# Fitting a nanobody to a bacterial HPt domain

The target was a bacterial HPt domain-containing protein, and the sequence used may represent just one domain of it. The site was a largely helical surface that combined exposed hydrophobic side chains, acidic and polar groups, and a glycine-rich stretch.

Target sequence: MEERRFKVYVDSELSEIVPVFLSNRRKDIELISRALESEDFESIKRVGHMMKGSGGGYGFDFITDLGRKIEEAAGKRDEVRVRRYMEELLLFLDTVEVVYR

Starting nanobody: DVQLVESGGGSVQAGGSLRLSCAASGRTSSIYEIAWFRQAPGKEREFVVAILVKFGYASYADSVKGRFTISVDNAKDTVYLQMNSLKPEDTAVYYCAALALNEERNKFKLYWGLGTQVTVSS

The two are predicted to dock like this:
């Protein structure tokens, strides 16, 4: 059995809200997809800004980095890069293993 | 740091409504997200709803979707949870939680209120 896993170590104090945090990132993907259809890059930029601000505090540096990239791409109205970063985020969410310590 | 005080709990009959308040104080500008959790006797604490306070973006647990509505009053640093069509299964202590940036550590911390009791009788 071969699985690709991202392991993230998180302060156990946050154990009750981390599942909510990750679920909201899946909703961010849906929001960004709809915003791309209406060319609403300002909303995409705000979502990216939020992801950048929140990921590091949980120990999800990968989400922080993607948030920064999405914010920058949205600022340039670069749909191709926004979609690439959305795909990277989805893969991360599908394969992440959270370890509380 | 951030302090949270819940209010608005009480007893109602099934089908009734209640409105909970979560008043935040302290470094409230550092708050990123407010969530409600609830804990029924003998059960684990469960997620109810969360809102990204700066964006007004809310996410609901399936069990309350369509019946509960969260809103934010930024001028009062207060979050409200309107609970309609209440069921006995909604009976629990409801806790407000705030995810806020700890500026000294540049990391988020989760702050909890003391809870408010909601009892729904059949």
């Amino acid at each position: 059995m071969e699985e690709r896993r991202f392991k993230v170590y998180v302060d156990s104090e946050l154990s009750e809200i981390v599942p909510v945090f990750l679920s909201n990132r899946r909703k961010d993907i849906e929001l960004i997809s709809r915003a791309l259809e209406s060319e609403d890059f300002e909303s995409i930029k705000r979502v990216g800004h939020m992801m950048k601000g929140s990921g590091g505090g949980y120990g999800f540096d990968f989400i922080t980095d993607l948030g920064r990239k999405i914010e920058e791409a949205a600022g340039k109205r670069d749909e191709v890069r926004v979609r690439r970063y959305m795909e990277e985020l989805l893969l991360f969410l599908d394969t992440v293993e959270v370890v509380y310590r | 740091d951030v302090q949270l005080v819940e209010s608005g709990g009480g007893s109602v009959q099934a089908g009734g409504s209640l409105r909970l308040s979560c008043a935040a104080s302290g470094r409230t500008s550092s708050i990123y997200e407010i969530a409600w959790f609830r804990q029924a006797p003998g059960k684990e604490r469960e997620f109810v709803v969360a809102i990204l306070v700066k964006f007004g973006y809310a996410s609901y647990a399936d069990s309350v979707k369509g019946r509960f509505t969260i809103s934010v009053d930024n001028a009062k640093d207060t979050v409200y949870l309107q609970m309609n069509s209440l069921k006995p299964e909604d009976t629990a202590v409801y806790y407000c939680a705030a995810l806020a940036l700890n500026e000294e550590r540049n990391k988020f911390k989760l702050y909890w209120g003391l809870g408010t009791q909601v009892t729904v009788s059949s």

Numbering is sequential along each chain and follows no antibody scheme. All structures and binding effects here came from calculation, not experiment.

In the starting model, the binder's framework residues F37, R45 and W112 gathered around target E16, while binder F47 lay against target V20. CDR1 and CDR2 covered the area around target N24 and M50, and CDR3 reached target I17, G57 and Y58. Each trial modified the best design so far, called the template.

## 1. L99→V and K109→R

With L99→V and K109→R in CDR3, predicted affinity rose. Binder L99 had rested on target Y58, and valine kept that contact while adding target I17. Binder K109 had only grazed target E13, whereas arginine formed a salt bridge with it, perhaps helped by its broad guanidinium group. Binder L110 also traded its packing on target I17 for a backbone hydrogen bond to E13, and binder F37 gained contact with I17. Neither replacement could be credited alone, and both entered the template.

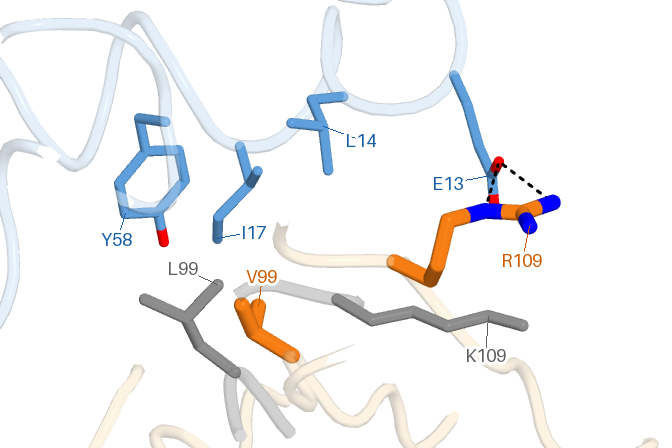
L99→V and K109→R, with old side chains gray, new ones orange, and target E13, L14, I17 and Y58 blue. Here and below, any dashes link polar atoms that lie close in one sampled model; only those that persist from model to model count as bonds in the text.

## 2. F108→H

The CDR3 replacement F108→H weakened the modelled interaction. Phenylalanine had covered target G57 and Y58, with a hydrogen bond between its backbone and that of G57. Histidine still touched G57 and bonded to its backbone, but gave up Y58, suggesting that a smaller, more polar ring covered this patch less well. Binder L110 also lost its bond to target E13, and binder F37 its packing on target E16.

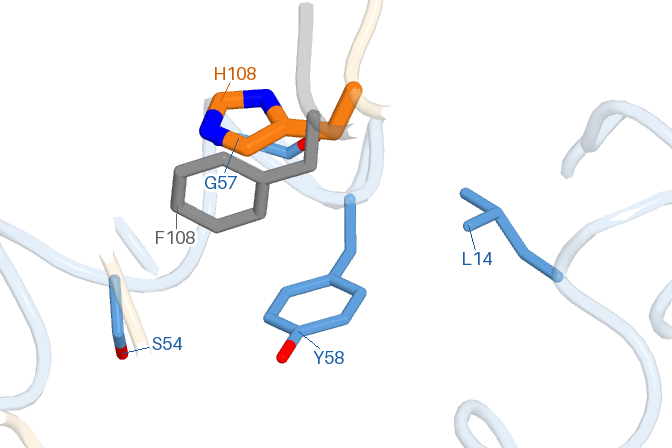
F108→H beside target L14, S54, G57 and Y58.

## 3. F55→Y and L110→F

Combining F55→Y in CDR2 with L110→F in CDR3 was strongly disfavored by the calculation. In the template, binder F55 lay on target H49 and M50, and binder L110 touched target L14 while its backbone bonded to E13. The variant could not be placed reliably, so its contacts could not show which replacement was responsible.

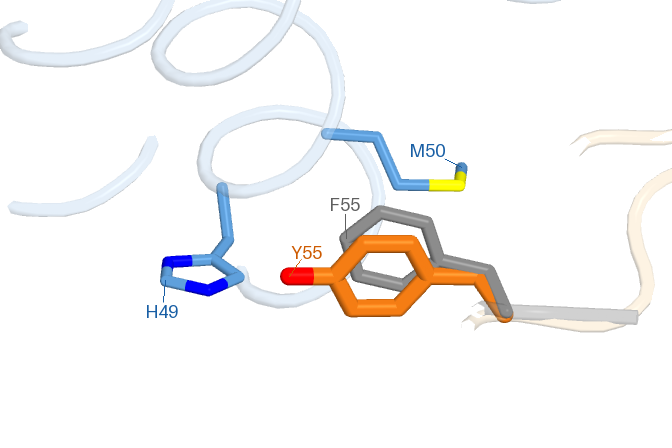
F55→Y laid onto the template's pose, near target H49 and M50.

## 4. F108→Y

Predicted affinity fell with F108→Y alone. Tyrosine stayed against target G57 but lost both the backbone bond there and the packing on target Y58. The bond from binder L110 to target E13 disappeared too. The added hydroxyl may have made it harder for this part of CDR3 to settle.

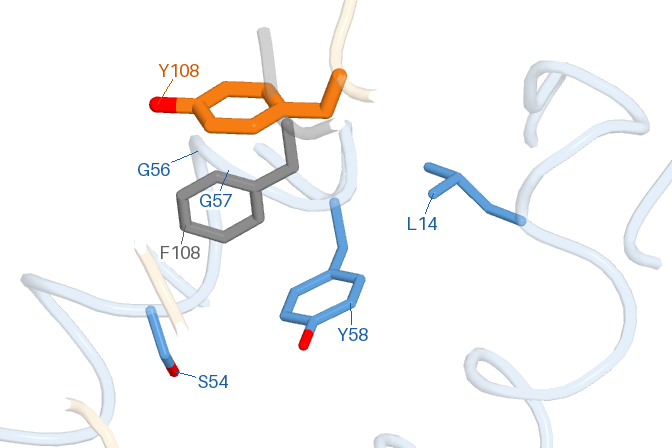
F108→Y with target L14, S54, G56, G57 and Y58.

## 5. V99→I and L110→G

The CDR3 pair V99→I and L110→G was expected to reduce affinity greatly. Binder V99 had fitted against target I17 and Y58, and binder L110 against target L14. Isoleucine adds bulk, while glycine removes a side chain and loosens the backbone. Either could have disturbed the loop, but no dependable pose emerged to check this.

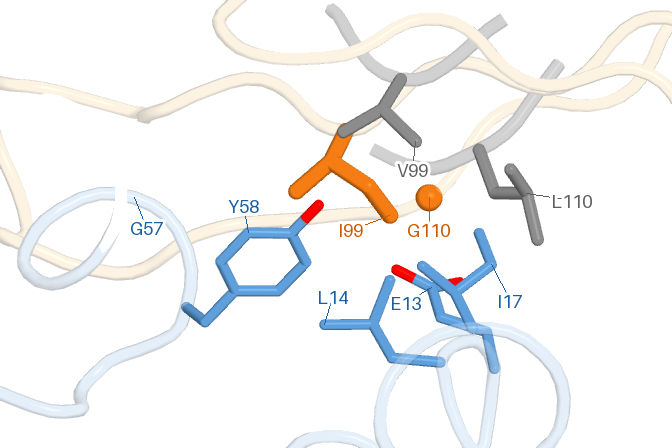
V99→I and L110→G among target E13, L14, I17, G57 and Y58.

## 6. E33→W

After E33→W in CDR1, predicted affinity was far lower. The template's glutamate had hydrogen-bonded to target Y58. Tryptophan lacks that accepting carboxylate and needs much more room, a plausible explanation, although the variant's position on the target remained uncertain.

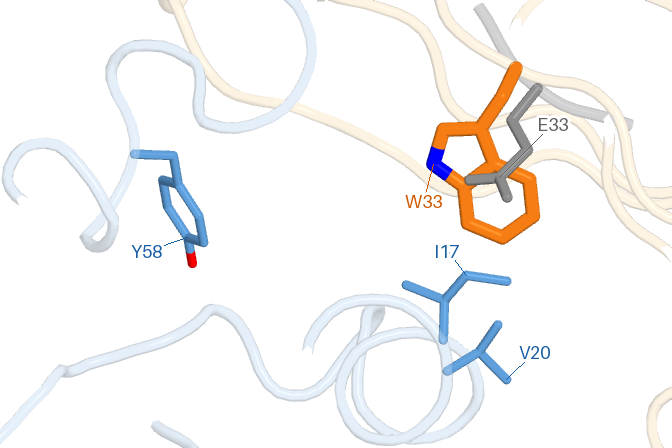
E33→W near target I17, V20 and Y58.

## 7. F55→W and F108→Y

The modelled interaction got weaker with F55→W and F108→Y. Despite its larger ring, binder W55 only brushed target H49 and M50, where phenylalanine had packed. Binder Y108 retained only its packing on target G57, as in trial 4. Hydrogen bonds from binder S59 to target N24 and binder L110 to target E13 were also lost. Because F108→Y was disfavored alone, the tryptophan's share was unclear.

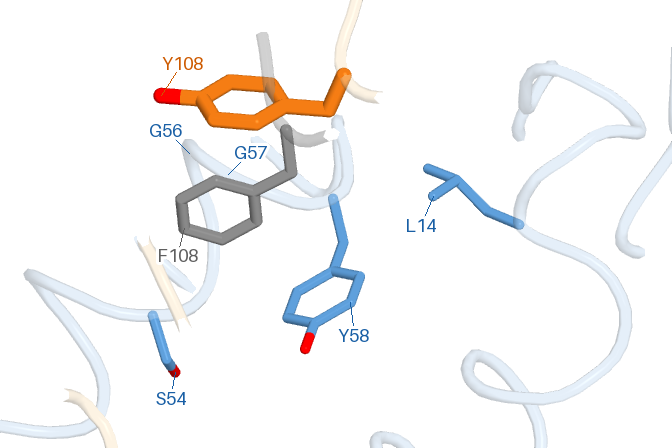
F108→Y alongside target L14, S54, G56, G57 and Y58.

## 8. S59→E and V99→T

The calculation disfavored S59→E in CDR2 together with V99→T in CDR3. Serine had hydrogen-bonded to target N24, whereas glutamate merely leaned on it. Threonine, shaped like valine but more polar, kept target Y58 and lost I17. Either the missing bond or the poorer hydrophobic match could have mattered.

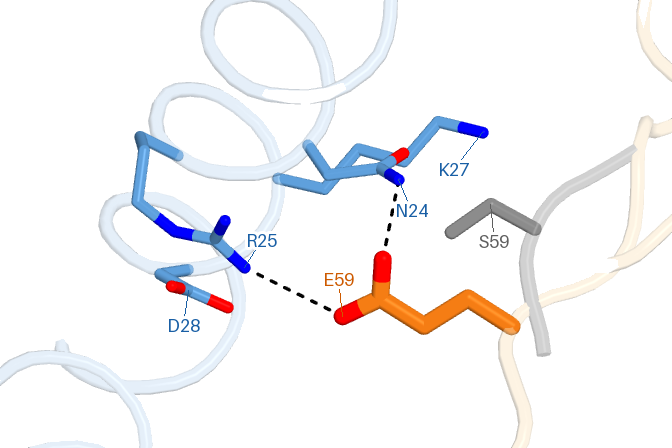
S59→E beside target N24, R25, K27 and D28.

## 9. Y57→R

The single CDR2 replacement Y57→R was expected to enhance affinity. In the template, tyrosine had hydrogen-bonded to target D28 and rested on M50. Arginine made a salt bridge to D28 while preserving the M50 contact, as a long side chain with a charged tip can. The charge pairing apparently outweighed the nearby positive charge of target R25. Binder R57 was carried forward.

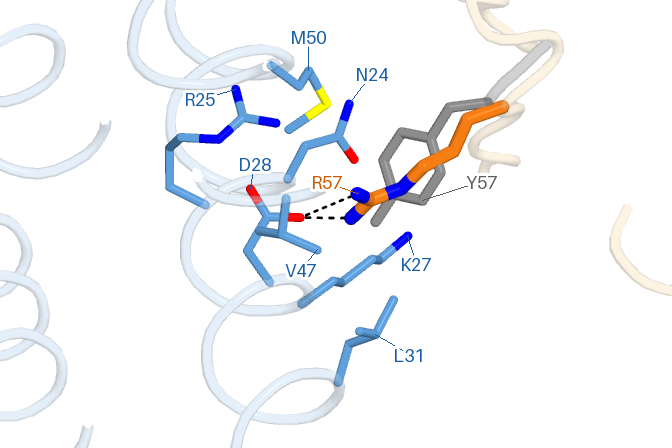
Y57→R with surrounding target residues, including R25, D28, L31 and M50.

## 10. Y32→S and F55→Y

Predicted affinity was lower with Y32→S in CDR1 and F55→Y in CDR2. Binder Y32 had both packed against and hydrogen-bonded to target S54, but serine, probably too short, made no lasting contact. Binder Y55 lay on target H49 and M50 just as phenylalanine had, while binder R57 slipped off M50. The contacts pointed toward position 32 without isolating it.

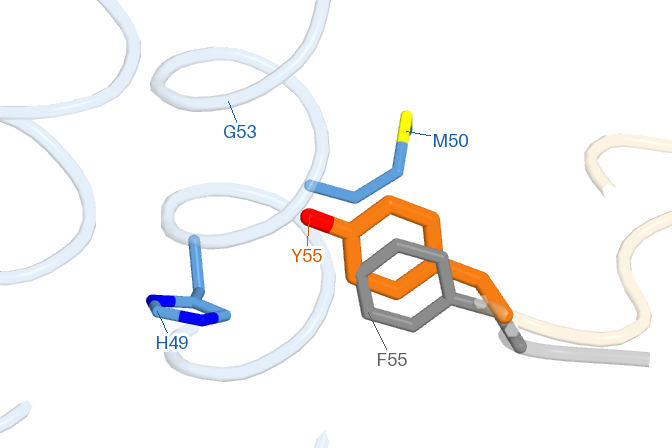
F55→Y next to target H49, M50 and G53.

## 11. Y32→H and F55→Y

Pairing Y32→H with F55→Y made the modelled interaction stronger. Histidine preserved both the packing and the hydrogen bond at target S54, while binder Y55 kept target M50 but no longer packed on H49. This variant differed from that of trial 10 only at position 32, suggesting that a hydrogen-bonding ring suited S54 better than a short side chain. The contacts did not explain the gain over the template, however. Both replacements were kept.

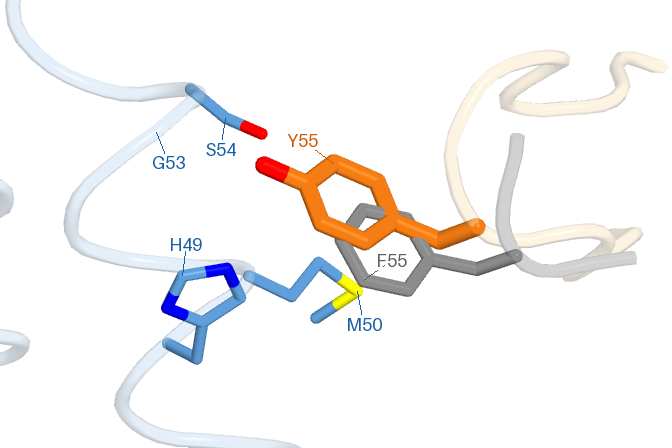
F55→Y near target H49, M50, G53 and S54.

## 12. A100→D and N106→K

The CDR3 replacements A100→D and N106→K left predicted affinity essentially unchanged. Binder position 100 had no persistent target contact in either form, and position 106 only skimmed target G56 and G57. The new charges seemed to find no partners, and the template was retained.

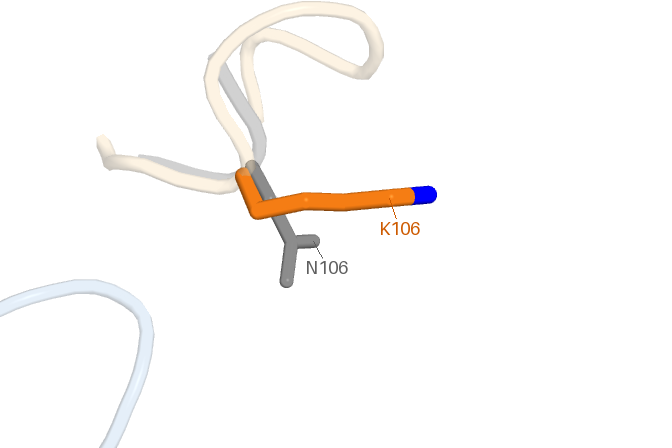
N106→K, with no target residue close enough to be drawn.

## 13. A58→T and L101→F

Predicted affinity fell sharply with A58→T in CDR2 and L101→F in CDR3. Neither position steadily touched the target before or after, so the effect was probably indirect, perhaps through loop shape. Binder H32 lost its bond to target S54, and binder F108 lost its bond to target G57 and its packing on Y58. New contacts, including a salt bridge from binder K107 to target D11, evidently did not compensate.

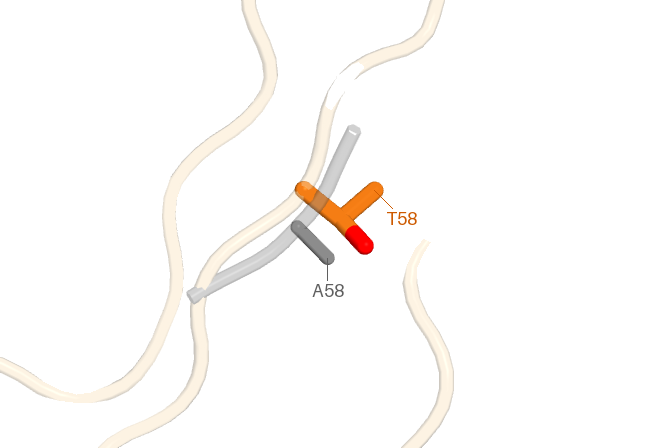
A58→T, with no target residue near enough to appear.

## 14. R109→W and L110→K

With R109→W and L110→K, the modelled interaction became much weaker. Arginine had lain against target E13 and paired with its charge, whereas tryptophan found no stable contact. Lysine only grazed target E13 and L14, giving up leucine's backbone bond and packing. Reversing the order of charged and hydrophobic side chains likely mismatched both partners.

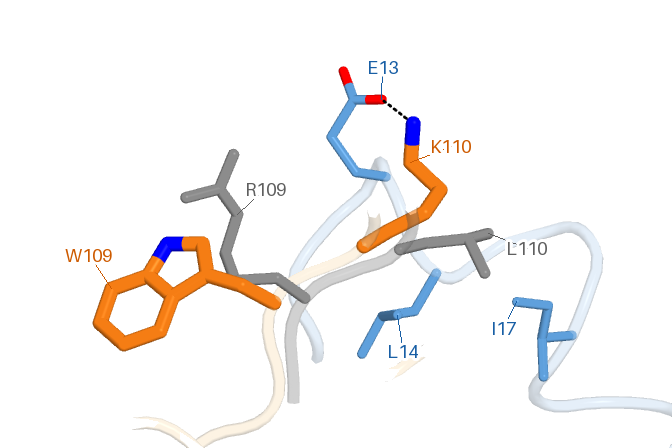
R109→W and L110→K beside target E13, L14 and I17.

## 15. E33→Y and R57→H

The calculation heavily disfavored E33→Y with R57→H. Binder Y33 packed on target Y58 in place of glutamate's hydrogen bond. Binder H57, shorter than arginine and mostly neutral, kept target M50 but lost the D28 salt bridge. Binder H32 also switched its hydrogen bond from target S54 to Y58. Packing seemed a poor substitute for the two polar links, though their separate costs were unresolved.

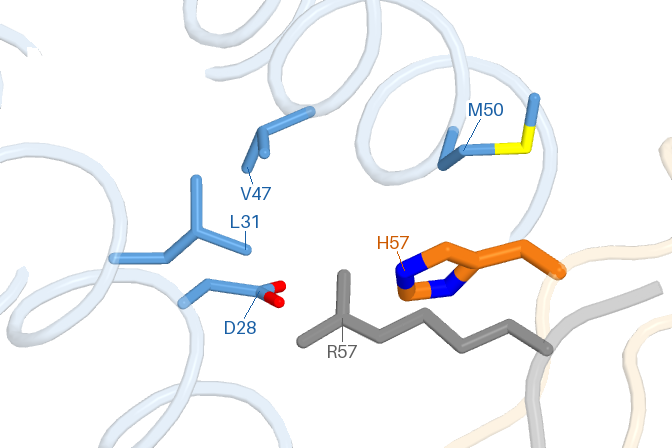
R57→H among target D28, L31, V47 and M50.

## 16. E33→G and F108→Y

Together, E33→G and F108→Y were expected to reduce affinity substantially. Glycine removed the hydrogen bond to target Y58, while binder Y108 this time retained all of phenylalanine's contacts. Binder H32 lost its bond to target S54, and binder L52 and R57 both left target M50. Glutamate may therefore have helped to seat the neighboring loops, although F108→Y had carried its own penalty earlier.

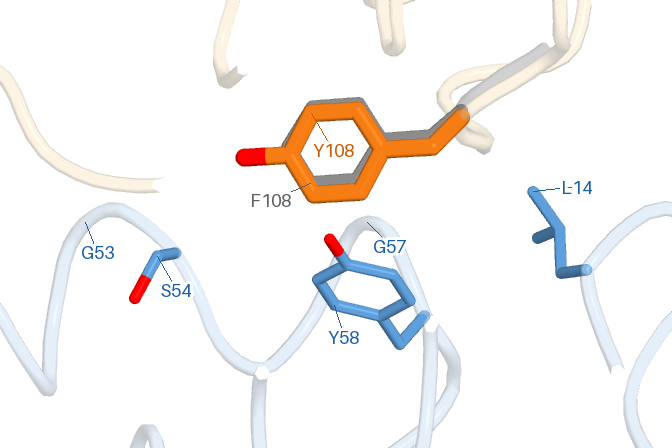
F108→Y with target L14, G53, S54, G57 and Y58.

## 17. F108→N

Predicted affinity was much lower after F108→N. Like histidine, asparagine touched target G57 and bonded to its backbone but did not pack on Y58. Binder H32 also came away from target S54, and binder L110 lost its bond to target E13. A small polar group apparently could not replace the phenyl ring's broad hydrophobic face.

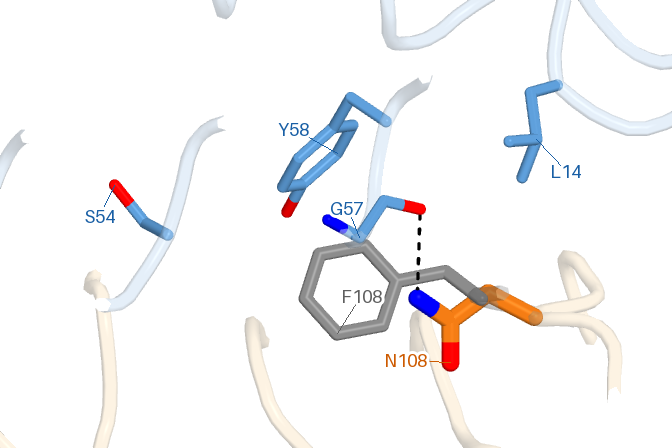
F108→N near target L14, S54, G57 and Y58.

## 18. L52→F and S59→G

The CDR2 replacements L52→F and S59→G greatly weakened the modelled interaction. Leucine had packed only on target M50, while phenylalanine also reached target F21, R25 and S54. Glycine, however, gave up the hydrogen bond to target N24, and binder H32 lost its bond to S54. The larger ring may have crowded that region, but its effect could not be separated from glycine's.

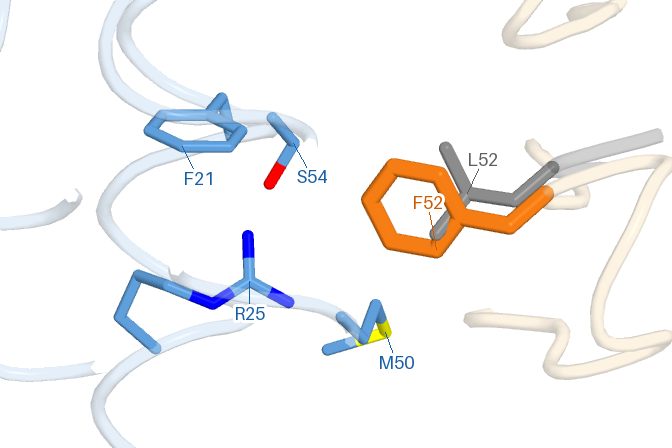
L52→F among target F21, R25, M50 and S54.

## 19. A35→V and Y55→N

Predicted affinity fell with A35→V in CDR1 and Y55→N in CDR2. Valine packed on target I17, which alanine had scarcely reached, but binder F37 lost its own contact there. Asparagine did not maintain tyrosine's packing on target M50. Binder R57 also left M50, and binder H32 lost its bond to target S54. Reduced cover over the methionine was one plausible cause.

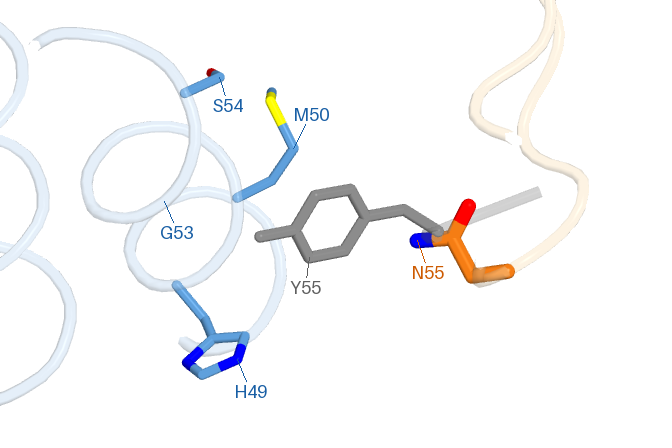
Y55→N beside target H49, M50, G53 and S54.

## What this target wants from a binder

The best design came from trial 11 and carried Y32→H, F55→Y, Y57→R, L99→V and K109→R. Its predicted affinity was far higher than the starting nanobody's, and its interface was modelled with confidence.

Final sequence: DVQLVESGGGSVQAGGSLRLSCAASGRTSSIHEIAWFRQAPGKEREFVVAILVKYGRASYADSVKGRFTISVDNAKDTVYLQMNSLKPEDTAVYYCAAVALNEERNKFRLYWGLGTQVTVSS

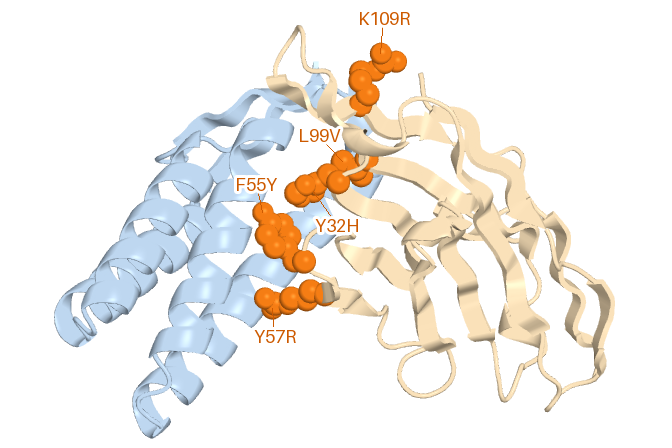
The final complex, with the target pale blue, the binder pale orange, and side chains that differ from the start as orange spheres.

The predictions favored arginine at binder positions 57 and 109, opposite target D28 and E13. They also favored hydrophobic side chains along CDR3: V99 on target I17, F108 over target G57 and Y58, and L110 against target L14. Target M50 was best served by binder L52, R57 and a tyrosine or phenylalanine at 55. The preferred polar links were a hydrogen-bonding ring at binder position 32 for target S54, glutamate at 33 for target Y58, and serine at 59 for target N24. Framework residues F37, R45, F47 and W112 covered target E16, I17 and V20, but were never varied.

The calculation argued most directly against tyrosine, histidine or asparagine at binder position 108 and tryptophan at 33. It also disfavored combinations that removed either arginine, replaced L110, shortened 32 or 55, or added bulk at 58 and 101. Overall, it tended to favor preserving the network of salt bridges, hydrogen bonds and hydrophobic packing over gaining extra contacts at its expense.